# An antibody Fv against a Mutator family transposase

The starting design is an antibody Fv that sits across helices and adjoining loops of a Mutator family transposase from Methylobacterium durans, possibly a single domain of that protein.

Target sequence: MTPATRCSRTIEHLSALTTSDVAHRVVQALDELEDAYPDRSDRVIAMEDVLQTFVRSRAGKERKAPFARFVYVTINRRLSVVR

Starting design: VH: DVQLQESGPSLVKPSQTLSLTCSVTGDSITSDEWSWIRKFPGNRLEYMGFVRLSGKAYYNPSLKSRISITRDTSKNQYYLDLNSVTTEDTATYYCANRELSYWGQGTLVTVSA VL: DIVLTQSPATLSVTPGNSVSLSCRASQSVSKYLHWYQQKSHESPRLLIKYASELESGIPSRFSGSGSGTDFTLSINSVETEDFGMYFCQQDETSPYTFGGGTKLEIK

Binder residues carry H: for the heavy chain or L: for the light chain, and target residues have no prefix. Numbering runs sequentially along each chain and follows no antibody scheme.

CDR-H2 faces the target's acidic D31, E34 and D35, while the light chain gathers around D39, R40 and S41. Both chains also reach the stretch from R77 to R83. All structures and binding outcomes here are computed predictions, and experiments might show something different. Each trial alters the working design, meaning the best one so far.

## CDR-H1 and CDR-H2

H:T30, in CDR-H1, has no lasting contact with the target. Does H:T30P raise binding?

It doesn't; predicted binding is about flat, and threonine stays. Proline makes no steady contact either, which may explain the indifference. Elsewhere, L:Y50 loses a hydrogen bond to the S80 backbone, and H:E33 is no longer near the like charge of E34.

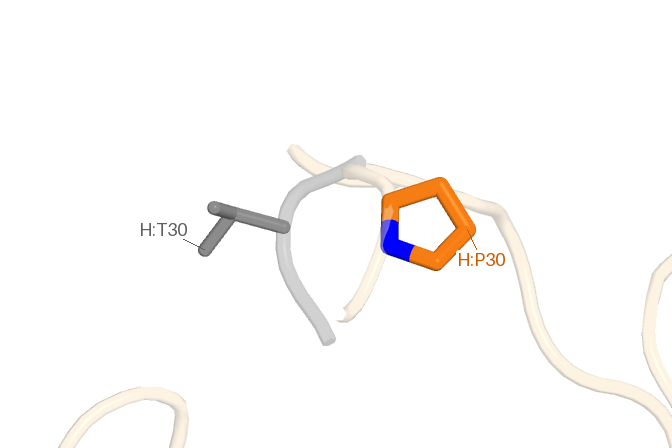
H:T30P is overlaid on the new pose with the old side chain gray and the new one orange, while target residues, blue in other close-ups, are too distant to appear. In every panel, a dashed line is a polar contact in that particular model; the text counts only contacts that most of the models share.

H:S54, in CDR-H2, hydrogen-bonds to D31. Is H:S54R affinity-enhancing, affinity-reducing or affinity-neutral?

It is predicted to be affinity-reducing, and is dropped. The variant has no reliable pose from which to read contacts. A positive charge might seem to suit D31, but arginine is probably too long for the place serine occupies.

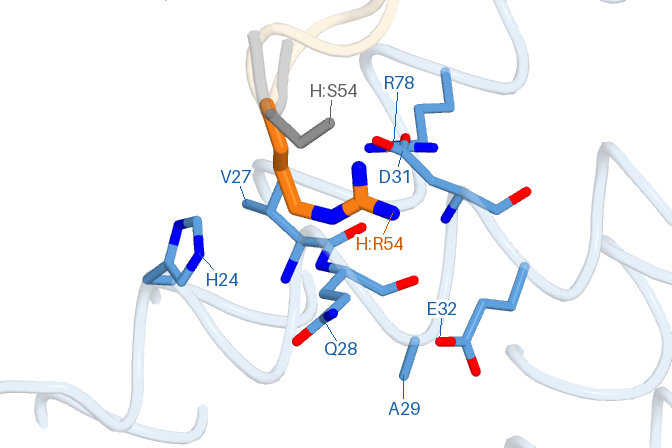
H:S54R is laid onto the earlier pose near V27, Q28, D31 and R78.

## CDR-L1 and CDR-L2

L:Y32, in CDR-L1, rests against R40, S41 and R83. Is it true that the L:Y32S variant and the working design bind about equally?

No; the variant is predicted to bind worse, so tyrosine stays. Its placement on the target is uncertain. Serine likely offers too little surface to replace the ring's packing.

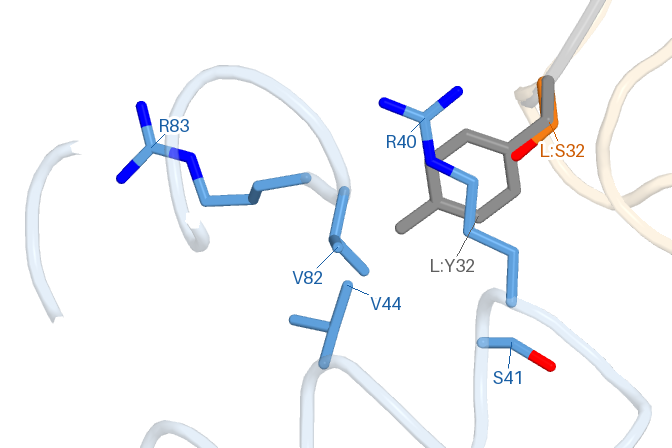
L:Y32S is set on the earlier pose beside R40, S41 and R83.

L:Y50, in CDR-L2, lies against R40 and R83 and hydrogen-bonds to R40 and the S80 backbone. Does L:Y50Q strengthen binding?

It does in the prediction, and it joins the working design. Glutamine hydrogen-bonds to the R83 backbone. Meanwhile H:S31 loses its backbone hydrogen bond to R77, H:R98 its salt bridge with E34, and L:Y32 its contact with R83. A slimmer polar group may suit the target's chain end, though the contacts alone do not explain the gain.

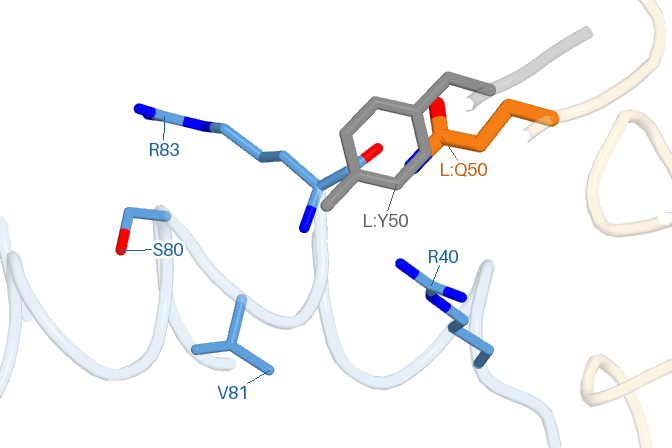
L:Y50Q appears with R40, S80, V81 and R83.

## The acidic helix face

H:R52, in CDR-H2, presses against D31 and E34 and forms salt bridges with E34 and D35, though it also lies near the positive R78. Does H:R52L enhance affinity, reduce it or leave it alone?

It sharply reduces predicted affinity and is not kept. No dependable pose emerges. Leucine cannot pair with carboxylates, so the acidic patch probably loses a central partner.

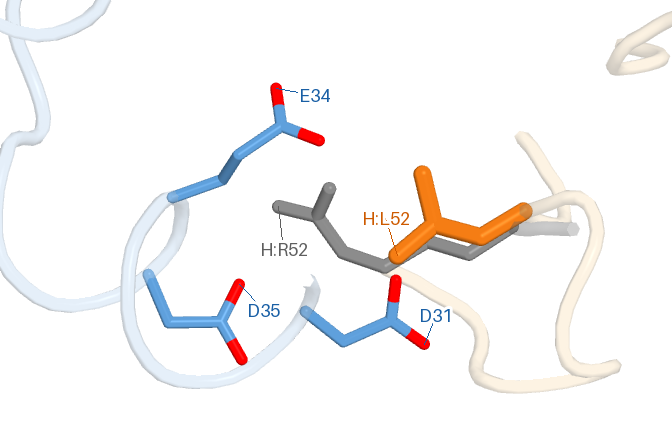
H:R52L is placed on the earlier pose with D31, E34 and D35.

H:S54 still hydrogen-bonds to D31. Would the H:S54K variant bind about as well as the working design?

No; its computed binding is far worse, and serine remains. The model cannot place this variant with confidence. Lysine and arginine both do poorly here, suggesting that a short hydrogen-bonding group matters more than an opposite charge.

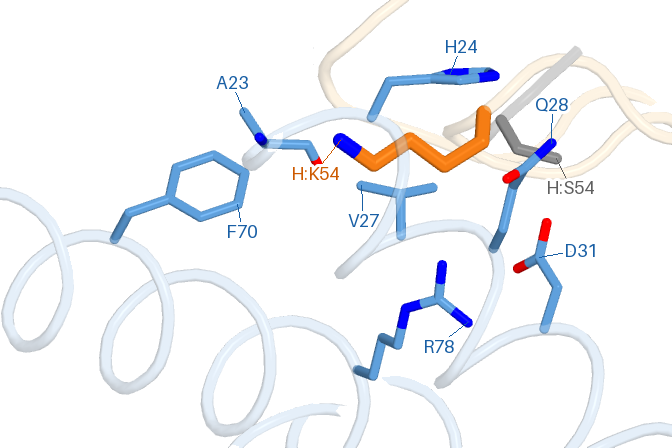
H:S54K is overlaid on the earlier pose among H24, V27, Q28, D31 and R78.

## Around R40 and R43

L:Y32 now leans on R40 and S41. Does L:Y32R improve binding?

It doesn't; it lowers predicted binding greatly and is discarded. The resulting pose is too uncertain to interpret. Arginine removes the aromatic ring and brings a positive charge toward R40, and either could be costly.

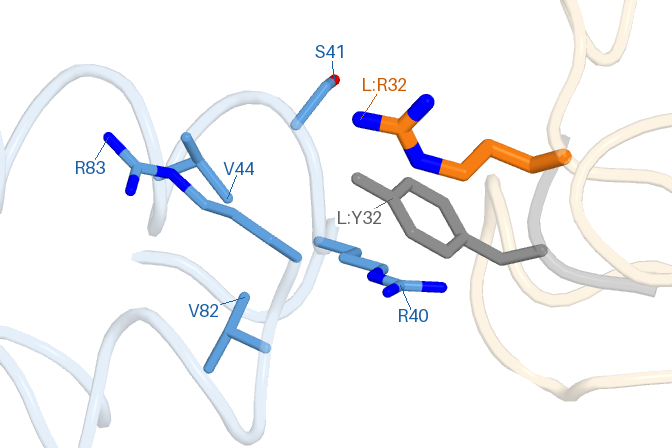
L:Y32R is shown with R40, S41, V44 and R83.

H:R98, in CDR-H3, sits near the like charge of R43. Is H:R98S favorable, unfavorable or neutral for affinity?

It is unfavorable in the model, so arginine stays. Serine has no stable contact with the target. H:E33 gains packing against V81, H:R52 trades proximity to R78 for proximity to R43, and L:E92 loses a hydrogen bond to the R40 backbone. Those shifts may outweigh any relief from repulsion.

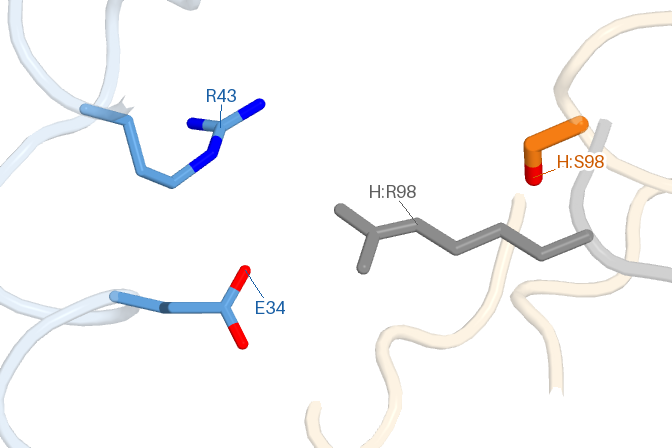
H:R98S is drawn beside E34 and R43.

L:D91, in CDR-L3, lies against R40 and forms a salt bridge with it. Is it true that L:D91N leaves binding about the same?

No; the variant is expected to bind far worse and is set aside. It yields no trustworthy pose. Asparagine is nearly the size of aspartate but neutral, which points to the negative charge as the important feature.

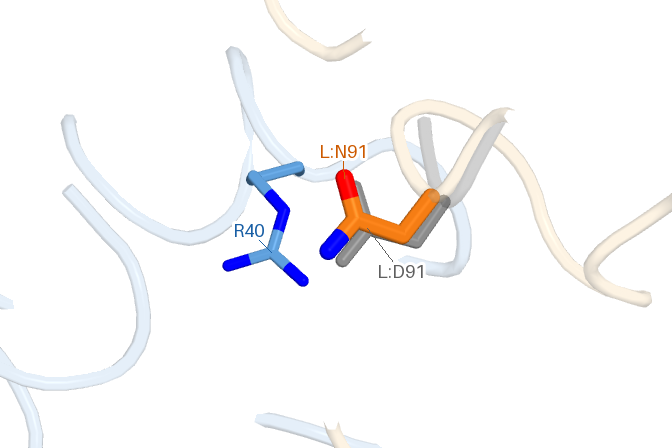
L:D91N is shown next to R40.

L:Y32 continues to pack against R40 and S41. Does L:Y32D raise binding?

It doesn't; modelled binding falls steeply, and tyrosine is retained. No clear binding arrangement emerges. Aspartate could in principle pair with R40, but serine and both signs of charge have now lost here, so the missing ring is the likeliest common cause.

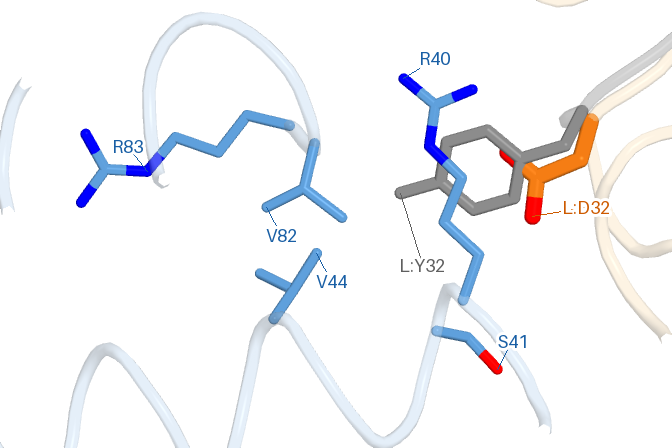
L:Y32D is laid onto the earlier pose near R40, S41, V44 and R83.

## The flank of CDR-H2

H:Y58, in CDR-H2, makes no persistent contact with the target. Is H:Y58E affinity-enhancing, affinity-reducing or affinity-neutral?

It is predicted to be affinity-enhancing, and is carried forward. The glutamate sits near the similarly charged D35. H:T30 gains a backbone hydrogen bond to R77, H:R98 comes near R40, and H:R52 loses its salt bridge with E34. Much of this looks unfavorable, so the contacts offer no clear explanation.

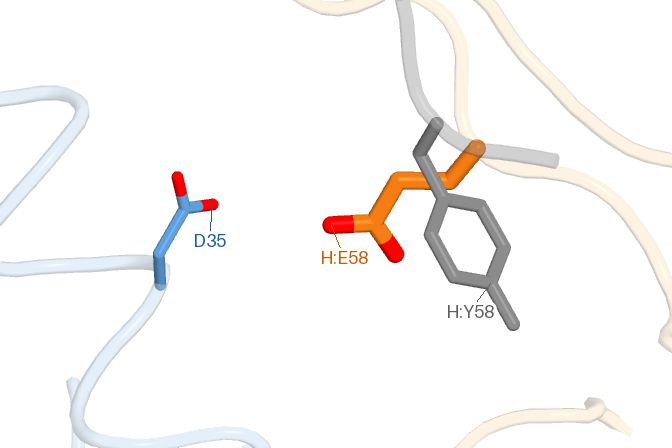
H:Y58E is drawn with D35.

## The light chain at R40 and S41

L:Q50 hydrogen-bonds to the backbone of R83. Do the L:Q50E variant and the working design bind about equally?

No; predicted binding is far worse, and glutamine stays. Glutamate forms a salt bridge with R40 in place of the R83 bond. Across the interface, H:L53 loses its packing against R77 and H:S54 its hydrogen bond to D31. The new attraction may shift the Fv at the heavy chain's expense.

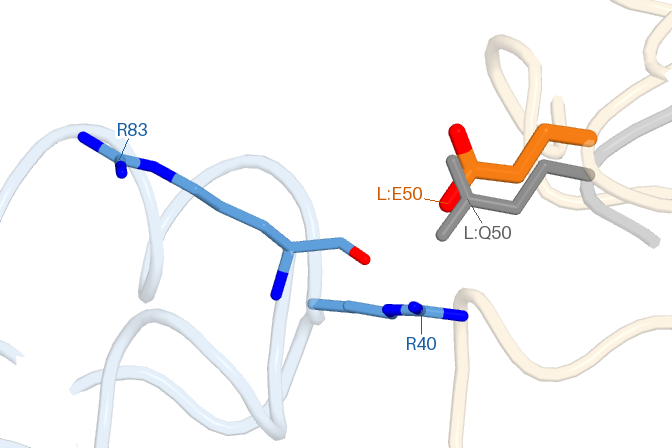
L:Q50E appears with R40 and R83.

L:E92, in CDR-L3, hydrogen-bonds to S41 and to the backbones of R40 and S41, while lying near the acidic D39. Does L:E92D strengthen binding?

It doesn't; it weakens computed binding severely and is rejected. The variant cannot be positioned reliably. Aspartate keeps the charge but is one carbon shorter, so the hydrogen-bond network probably depends on glutamate's reach.

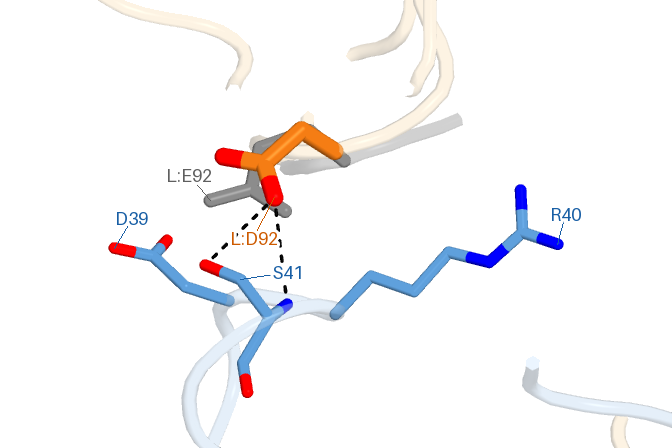
L:E92D is shown alongside D39, R40 and S41.

L:Y32 still rests on R40 and S41. Does L:Y32F enhance affinity, reduce it or make no difference?

It greatly enhances predicted affinity and enters the working design. Phenylalanine packs against the same residues. H:R52 regains its salt bridge with E34 and comes near R43, while H:E58 now neighbors E34 instead of D35. Together with the serine, arginine and aspartate results, this suggests that the ring is useful and the hydroxyl a burden, perhaps because it is costly to bury.

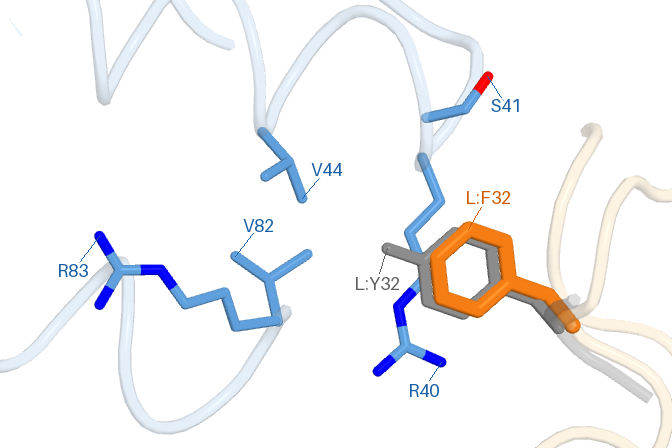
L:Y32F is drawn with R40, S41, V44 and R83.

## CDR-H3

H:R98 now lies near the positive charges of R40 and R43. Is it true that the H:R98N variant binds about as well as the working design?

No; it is predicted to bind far worse and is not adopted. No convincing pose is found. Arginine's target contacts do not explain why both serine and asparagine lose. It may support the loop's shape or balance acidic residues within the antibody.

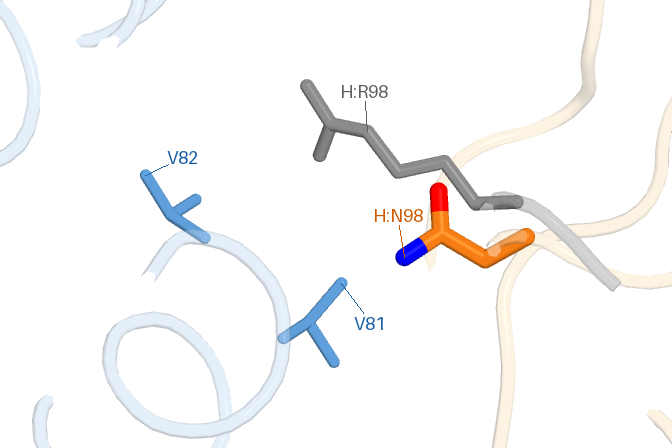
H:R98N appears near V81 and V82.

H:E99, next along the loop, forms a salt bridge with R40. Does H:E99A raise binding?

It doesn't; it lowers predicted binding, so glutamate stays. Alanine keeps no regular contact with the target. L:E92 gains packing against S41, but H:T30 loses its bond to R77, and H:R52 loses its salt bridge and backbone hydrogen bond with D31. Removing a partner of R40 probably loosens the heavy chain's fit more widely.

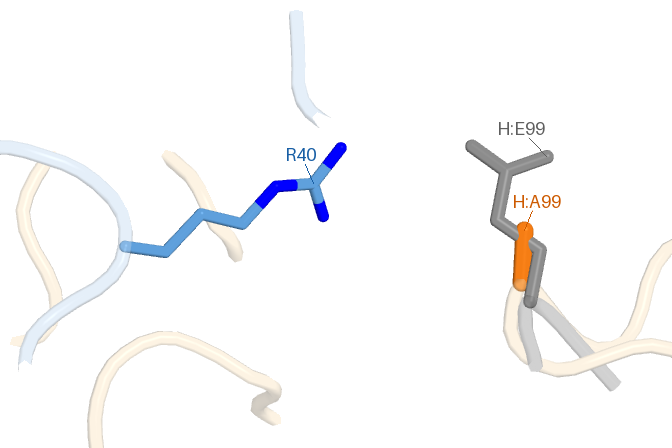
H:E99A is shown beside R40.

## The whole interface

The best design combines L:Y50Q + H:Y58E + L:Y32F. It is predicted to bind far better than the start, and its interface is modelled with confidence.

Final design: VH: DVQLQESGPSLVKPSQTLSLTCSVTGDSITSDEWSWIRKFPGNRLEYMGFVRLSGKAEYNPSLKSRISITRDTSKNQYYLDLNSVTTEDTATYYCANRELSYWGQGTLVTVSA VL: DIVLTQSPATLSVTPGNSVSLSCRASQSVSKFLHWYQQKSHESPRLLIKQASELESGIPSRFSGSGSGTDFTLSINSVETEDFGMYFCQQDETSPYTFGGGTKLEIK

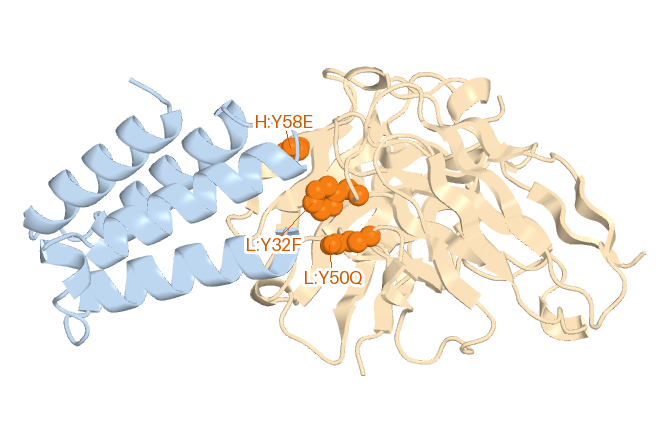
The final complex shows the target in pale blue and the binder in pale orange, with side chains that differ from the start as orange spheres.

What does this target want from a binder? Around R40 and S41, the predictions favor negative charges at L:D91 and H:E99, the full length of glutamate at L:E92, and an aromatic ring without a hydroxyl at L:F32. Nearby, they prefer the neutral amide of L:Q50, bonded to the R83 backbone, over tyrosine or glutamate.

On the acidic helix they favor arginine at H:R52, which ends up bridging D31, E34 and D35, and the small hydroxyl side chain of H:S54. Glutamate is preferred to tyrosine at H:E58, which pairs with R43 in the final model. H:K56 pairs with D35 and H:L53 lies against R77, R78 and V81, although neither position is tested.

The predictions argue against long basic side chains at H:S54, small or charged replacements for L:F32, neutralizing the acids that meet R40, and shortening L:E92. They also favor keeping H:R98 despite its positive neighbors. Here, adding a salt bridge or removing an apparent repulsion can lower predicted binding, so each substitution is best judged across the whole interface.